The binder covers a largely hydrophobic helical stretch and the neighbouring loops of a calycin-like cytosolic fatty-acid binding protein from Strongyloididae. All structures and outcomes here are predictions, with no affinity measurements behind them.

Target: MVEEFAGEWIDSVFENMDEYLKEVGIGFLIRKLAKTIKDKCIMKIEGDKVTLITESTFKNHTISWVMNEKTLINTIDGRKHYSIFTYENGKMIENQFPYNKGDKISTITRHIENGKLVITMECNGVKAIATYTRA

Starting nanobody (VHH): QVQLVESGGGSVQAGGSLRLSCAASGYTDNNYVMAWFRQAPGKGDERVAVIFISDGATNYADSVKGRFTISQDNAKNTVYLQMNSLKPEDTALYYCASGYVVRRPGSHVNWGQGTQVTVSS

Predicted starting complex, target first:
Amino acid sequence: MVEEFAGEWIDSVFENMDEYLKEVGIGFLIRKLAKTIKDKCIMKIEGDKVTLITESTFKNHTISWVMNEKTLINTIDGRKHYSIFTYENGKMIENQFPYNKGDKISTITRHIENGKLVITMECNGVKAIATYTRA
Amino acid sequence: QVQLVESGGGSVQAGGSLRLSCAASGYTDNNYVMAWFRQAPGKGDERVAVIFISDGATNYADSVKGRFTISQDNAKNTVYLQMNSLKPEDTALYYCASGYVVRRPGSHVNWGQGTQVTVSS
């Protein structure tokens, strides 16, 4: 149930994030900034609607989607893509589609493991992992 | 071709203020960032401040929060670093950098030449 993701998630730990961002096409200055960012995520669930609030040392950002519906997403770093979010076997899966022809896209999977939110990000075979602790 | 022109460095006593400027030309849209870095003798580069030109979002190193302000003048394609309450520890070569948020064919991170800031006690 997507409701298991609801709440406040803190103390982020990132693995292989720089290589993933490089593959996505993010420039060096943003990748250098990303290495110093600490953030928290607040996820609110209202029926099929999910709202994700990111509060970070960089800036605050909010996105919302309805499960199984194609949604235009504006990323915190200023990119756009379309996404469809689905839920299967304890995982919330974001499948991205290009906004402009040729845009790089990712598959992002969220699940809870040992009380922690685990986010797996993959673009062209390059994988990064973010792990958060429930507040 | 993107070009960066820096100005504003110099010497000042502790507690003083300086304003650095970095003018950018050659960008075709505003989806880029500008940043200030500094390098003190015997230390690695430190990112001091970043501004996203498209929306004005900023980020600062903890060592300068509350004392330094990065800002932009879109009409002049110029970014400023206002440095207040300067400390001897702020002595460094300050240089600006710019780059698109998403890489583009043929684009690079651009670096300024640097301007010396010296803060005496």

Numbering is sequential along each chain, not by an antibody scheme. Mutations are in the binder, and the residues they contact are the target's. Each candidate is built on the current lead, initially the starting nanobody, and compared with it.

V33L/V102D alters CDR1 Val33, which rests on target Leu29 and Ile30, and CDR3 Val102, which meets target Arg79. The predicted loss is large, and no reliable pose emerges. Leucine may crowd the helix, or aspartate may sacrifice useful packing.

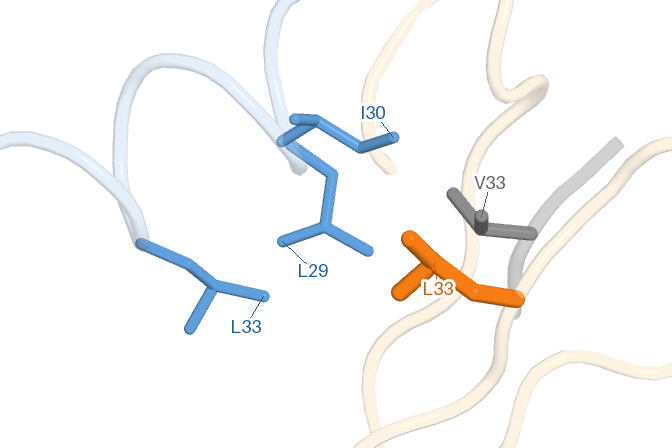
V33L by target Leu29, Ile30 and Leu33, with the old side chain gray, the new orange and the target blue. Only one of the repeated predictions is pictured each time, with dashes for its possible hydrogen bonds; the discussion ignores those that don't recur across predictions.

In F52Y/N59R/V101N, CDR2 Phe52 starts against target Ile30, Leu33 and Phe58, and Asn59 against Leu33, Phe58 and the Thr57 backbone. Val101 touches target Ile30 and forms a backbone hydrogen bond with Gly27. Predicted binding is far weaker, with placement uncertain. Added polarity plausibly suits this greasy patch poorly.

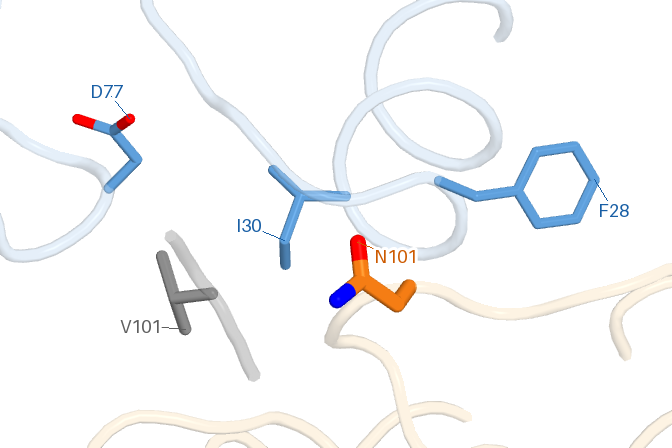
V101N, overlaid on the earlier pose, with target Phe28, Ile30 and Asp77.

A57I/S98H/G99A enlarges Ala57, which lies on target Lys59, and two CDR3 residues that graze target Leu29. It is far inferior by the score. The model cannot settle on a pose, perhaps for lack of room.

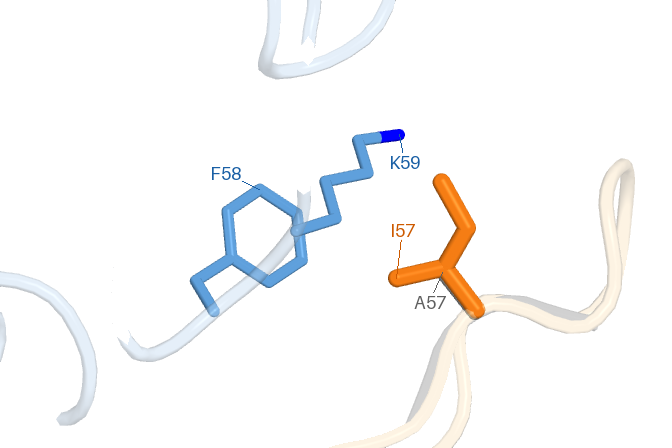
A57I, overlaid on the earlier pose, with target Phe58 and Lys59.

D55L/G99D replaces Asp55, salt-bridged to target Lys59, and Gly99, at the edge of target Leu29. Predicted binding is about unchanged, and the lead stays. Leu55 lies on target Asp77 and Gly78, while Asp99 meets Leu29 and hydrogen-bonds to the Phe28 backbone. These contacts may offset losing the bridge and binder Arg103's hold on target Lys22.

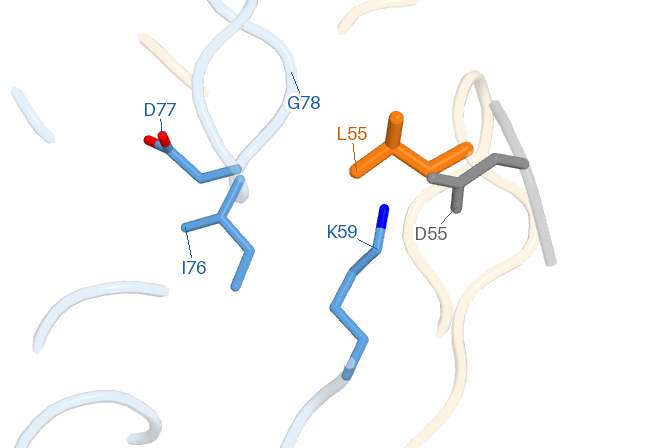
D55L with target Lys59, Asp77 and Gly78.

D55W/N59Y/G99F puts aromatics in place of the bridge to target Lys59, the bond to Thr57 and the light touch on Leu29. A large predicted loss follows. Without a trustworthy pose, excess bulk is only a guess.

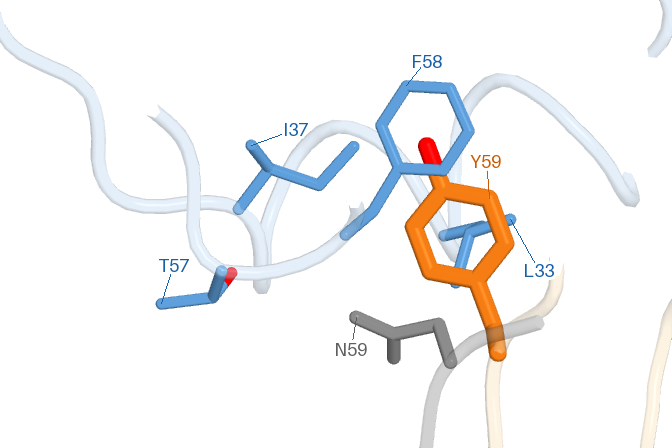
N59Y with target Leu33, Thr57 and Phe58.

A97Y/G99D/V109S changes three CDR3 residues around target Leu29, of which Val109 also covers Phe28. This is a predicted gain, and it becomes the current lead. Tyr97 stays on target Leu29, Asp99 brushes Gly27, and Ser109 has no stable partner. Binder Asn31, Val50 and Val101 newly reach target Gly78, Leu29 and Asp77, respectively, while other contacts lapse, so a shifted fit may be responsible.

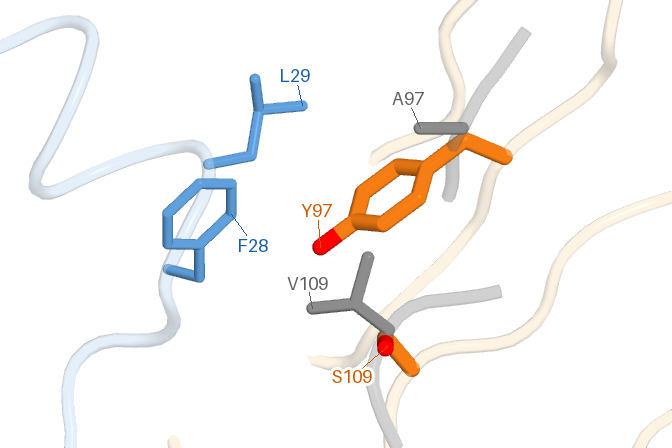
A97Y/V109S with target Phe28 and Leu29.

F52L/S109V replaces Phe52, now on target Ile30 and Phe58, and the unengaged Ser109. Predicted binding is stronger, and both mutations carry forward. Leu52 lies against target Phe58 and Lys59, and binder Ala57 also reaches Phe58. Val109 finds no lasting contact, which suggests, without proving, that the smaller residue at 52 helps CDR2 settle.

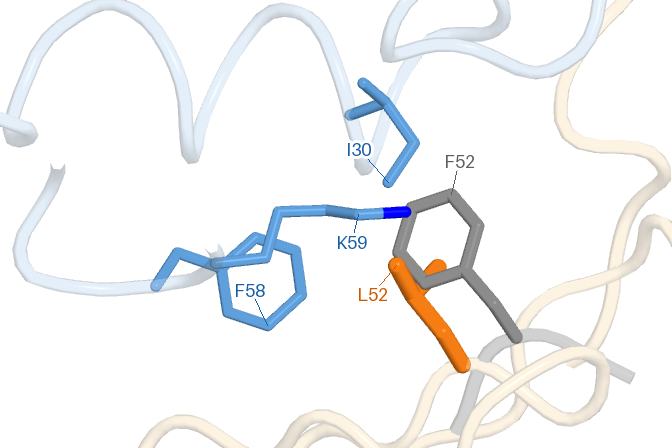
F52L with target Ile30, Phe58 and Lys59.

N31L/L52Y/V101I involves Asn31, hydrogen-bonded to the target's Asp77 backbone, Leu52 on Phe58 and Lys59, and Val101 on Ile30 and Asp77. By the score it is far inferior, and it lacks a dependable pose. The lost bond or the added bulk could be responsible.

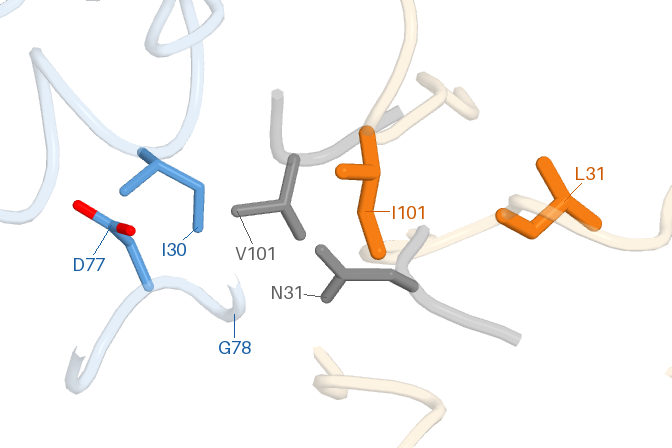
V101I/N31L, overlaid on the earlier pose, with target Ile30, Asp77 and Gly78.

L52M/A57S/V102I varies two residues on target Phe58 and the valine on Arg79. Predicted binding is weaker. Met52 keeps only Phe58, Ser57 touches Phe58 and Lys59, and Ile102 adds target Ile26. These contacts offer no clear explanation.

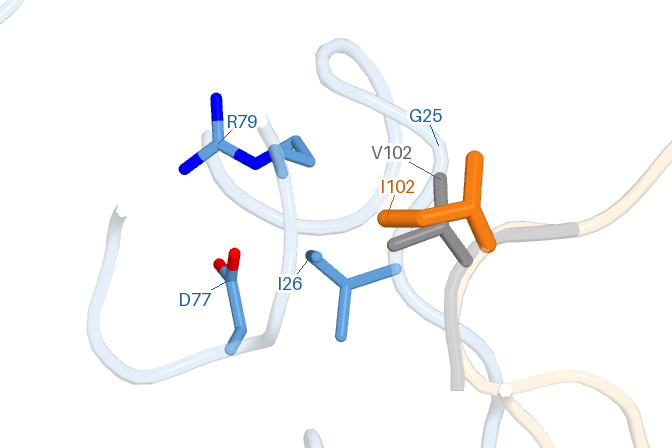
V102I with target Ile26 and Arg79.

N31D/T58N/R103K changes Asn31, bonded to target Asp77, Thr58, which skims Phe58, and Arg103, which lies on Gly27 and pairs backbones with Gly25. The result is a predicted loss. Lys103 keeps only the backbone bond, and Asn58 remains peripheral. Asp31 disengages, possibly repelled by target Asp77.

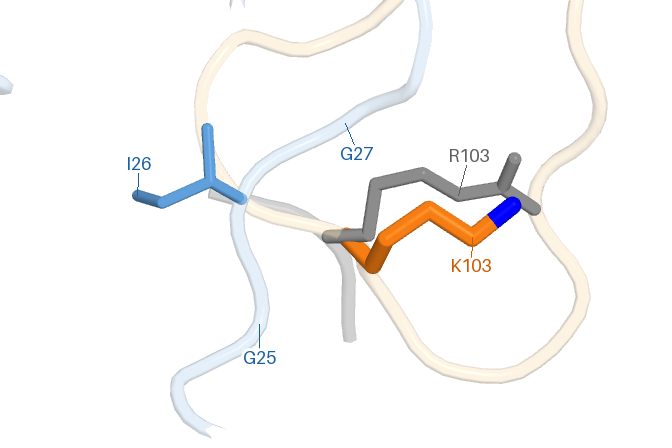
R103K with target Gly25, Ile26 and Gly27.

N31R/V33I/D99Y enlarges the residues bonded to target Asp77, resting on Leu29 and Ile30, and grazing Gly27 and Phe28. Predicted binding is much weaker. No convincing pose forms, consistent with crowding near the helix.

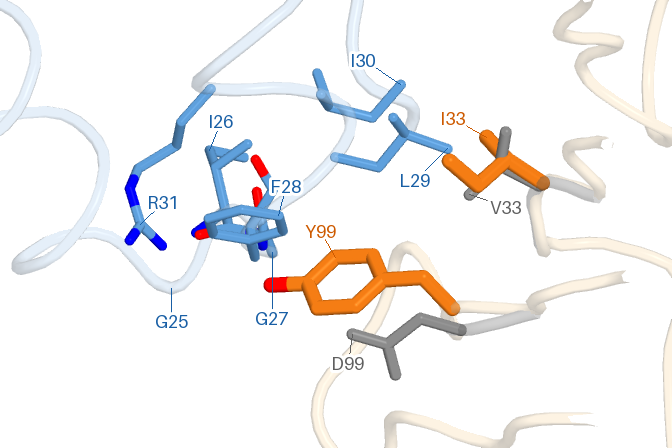
D99Y/V33I, overlaid on the earlier pose, with target Gly27, Phe28, Leu29 and Ile30.

Y100P/V101A acts on Tyr100, which just reaches target Gly27, and Val101, which covers Ile30 and Asp77. The predicted loss is large. Ala101 keeps the backbone bond to target Gly27 but loses both packing partners, and proline may distort the loop. A new salt bridge from binder Arg104 to target Asp103 apparently cannot compensate.

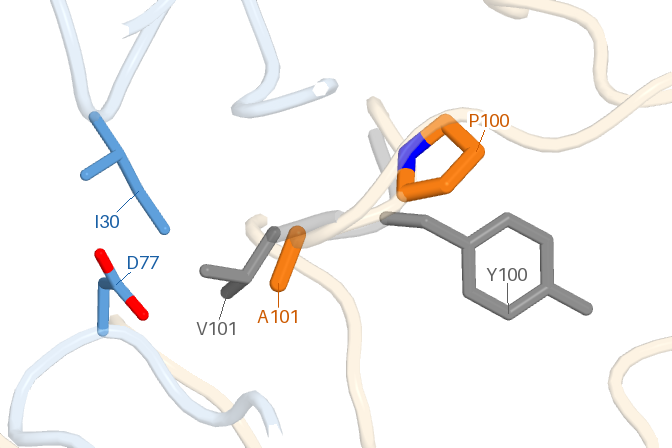
V101A/Y100P with target Ile30 and Asp77.

V33L/L52E/Y100W swaps Val33 on target Leu29 and Ile30, Leu52 on Phe58 and Lys59, and Tyr100 beside Gly27. It proves far inferior by the score, with no credible pose. A charge against target Phe58 may be costly, even with Lys59 nearby.

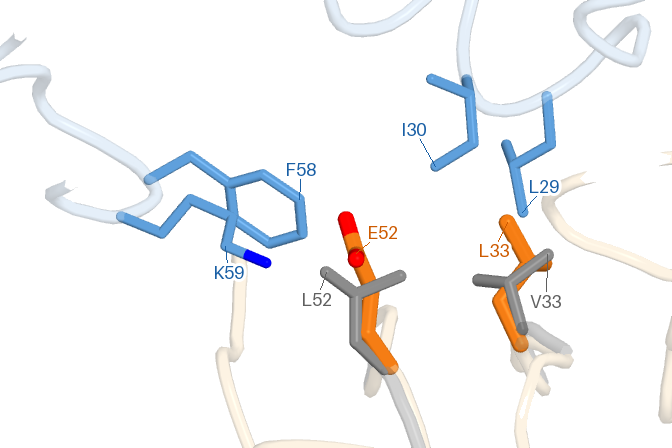
V33L/L52E, overlaid on the earlier pose, with target Leu29, Ile30, Phe58 and Lys59.

V50F/L52D/A57P reworks CDR2, where Val50 touches target Leu29 and Leu33 and the other two touch Phe58. Predicted binding is far weaker, and the pose is unresolved. Bulk, buried charge and a constrained backbone are all possible causes.

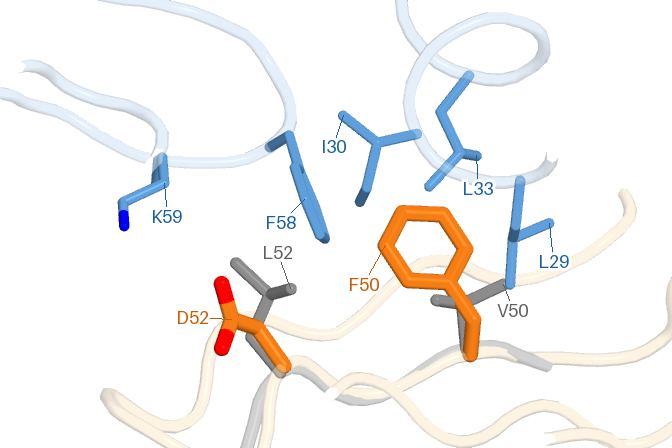
V50F/L52D, overlaid on the earlier pose, with target Leu29, Leu33 and Phe58.

L52M/Y97A/D99G replaces Leu52 on target Phe58 and Lys59, Tyr97 on Leu29, and Asp99 near Gly27 and Phe28. It is superior by the score and becomes the current lead. Met52 holds both partners, Ala97 keeps target Leu29, and Gly99 brushes it. Binder framework Phe37 regains target Leu29 and Lys32, perhaps because the smaller CDR3 residues let the helix approach.

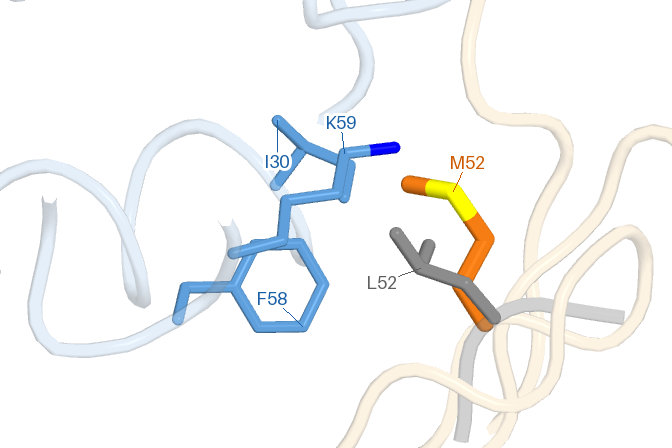
L52M with target Ile30, Phe58 and Lys59.

M52Y/V101Y substitutes tyrosine for Met52, on target Phe58 and Lys59, and Val101, on Ile30 and Asp77. There is a large predicted loss and no secure pose. One or both rings may be too big.

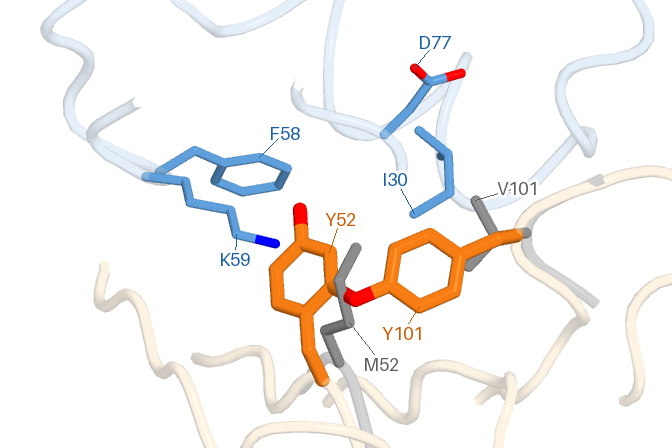
V101Y/M52Y with target Ile30, Phe58, Lys59 and Asp77.

D55E/V101I/R103M changes the bridge to target Lys59, the valine on Ile30 and Asp77, and Arg103, now hydrogen-bonded to the Lys22 and Ile26 backbones. Predicted binding is weaker. Glu55 keeps the bridge, but Ile101 loses target Asp77, and Met103 retains its backbone bond to Gly25 without the other two. Arginine's hydrogen bonds may outweigh its closeness to the like-charged target Arg31.

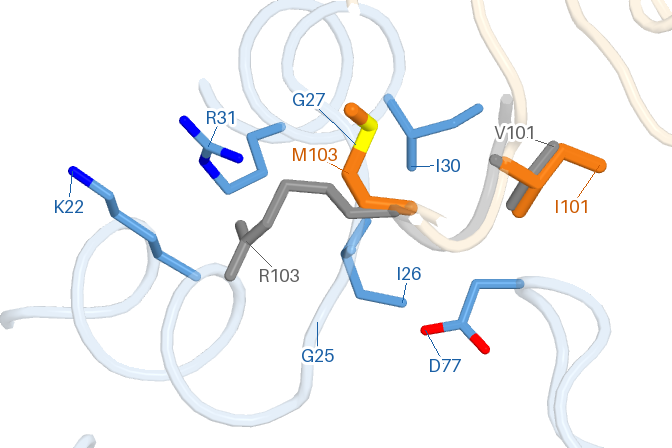
R103M/V101I with target Lys22, Gly25, Ile26, Ile30 and Asp77.

N59K/S98T/V109S alters Asn59, on target Leu33 and bonded to Thr57, Ser98 at the edge of Leu29, and Val109 over Phe28 and Leu29. The candidate is far inferior by the score. Lys59 of the binder leaves Leu33 and hydrogen-bonds to target Ser56 and Asn60, while Thr98 and Ser109 only skim the helix. Reduced helix coverage may be the cause, though V109S also appears in an earlier predicted gain.

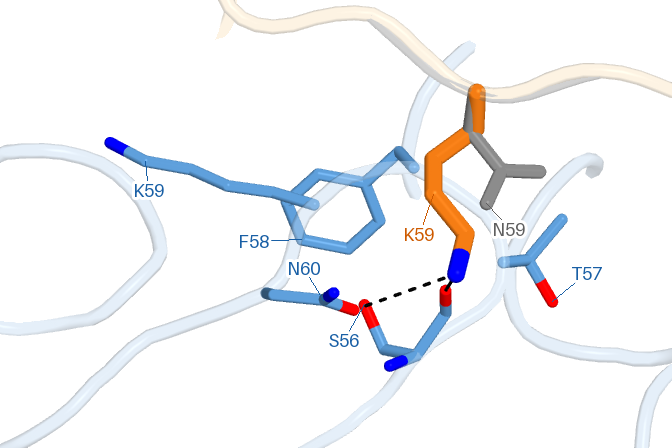
N59K, with the old binder overlaid on the new pose, beside target Ser56, Thr57, Phe58, Lys59 and Asn60.

The best design overall comes from L52M/Y97A/D99G: QVQLVESGGGSVQAGGSLRLSCAASGYTDNNYVMAWFRQAPGKGDERVAVIMISDGATNYADSVKGRFTISQDNAKNTVYLQMNSLKPEDTALYYCASGYVVRRPGSHVNWGQGTQVTVSS

Its modelled interface is confident, and its predicted binding is far stronger than the start's. With positions 97, 99 and 109 restored, the only net mutation is F52M. Flexible methionine presumably fits against target Phe58 and Lys59 better than a rigid ring does.

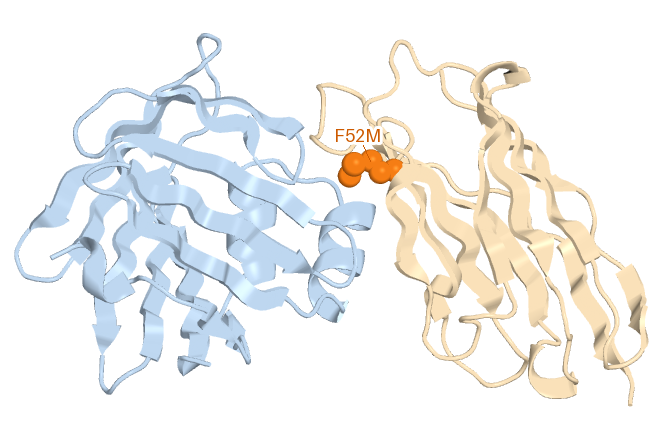
The whole complex, with the target pale blue, the binder pale orange and the side chain that differs from the start as orange spheres.

The predictions favor hydrophobic cover for target Phe28, Leu29, Ile30 and Leu33, supplied by compact binder Val33, Val50, Ala97, Val101 and Val109 and by framework Phe37 and Trp111. At target Phe58 and Lys59 they favor a flexible, nonpolar residue at binder position 52, preferably methionine, with a small Ala57 alongside. Around this core, binder Val101 and Arg103 pair backbones with target Gly27 and Gly25, Val102 rests on Arg79, and Asn59 bonds to Thr57. Binder Asp55 bridges to target Lys59, though that bridge appears replaceable.

The predictions disfavor tyrosine or acids at binder position 52, larger residues at 33, and replacing Asn59, Val101 or Arg103. These warnings all come from combined mutations, so they apply less firmly to any one substitution alone.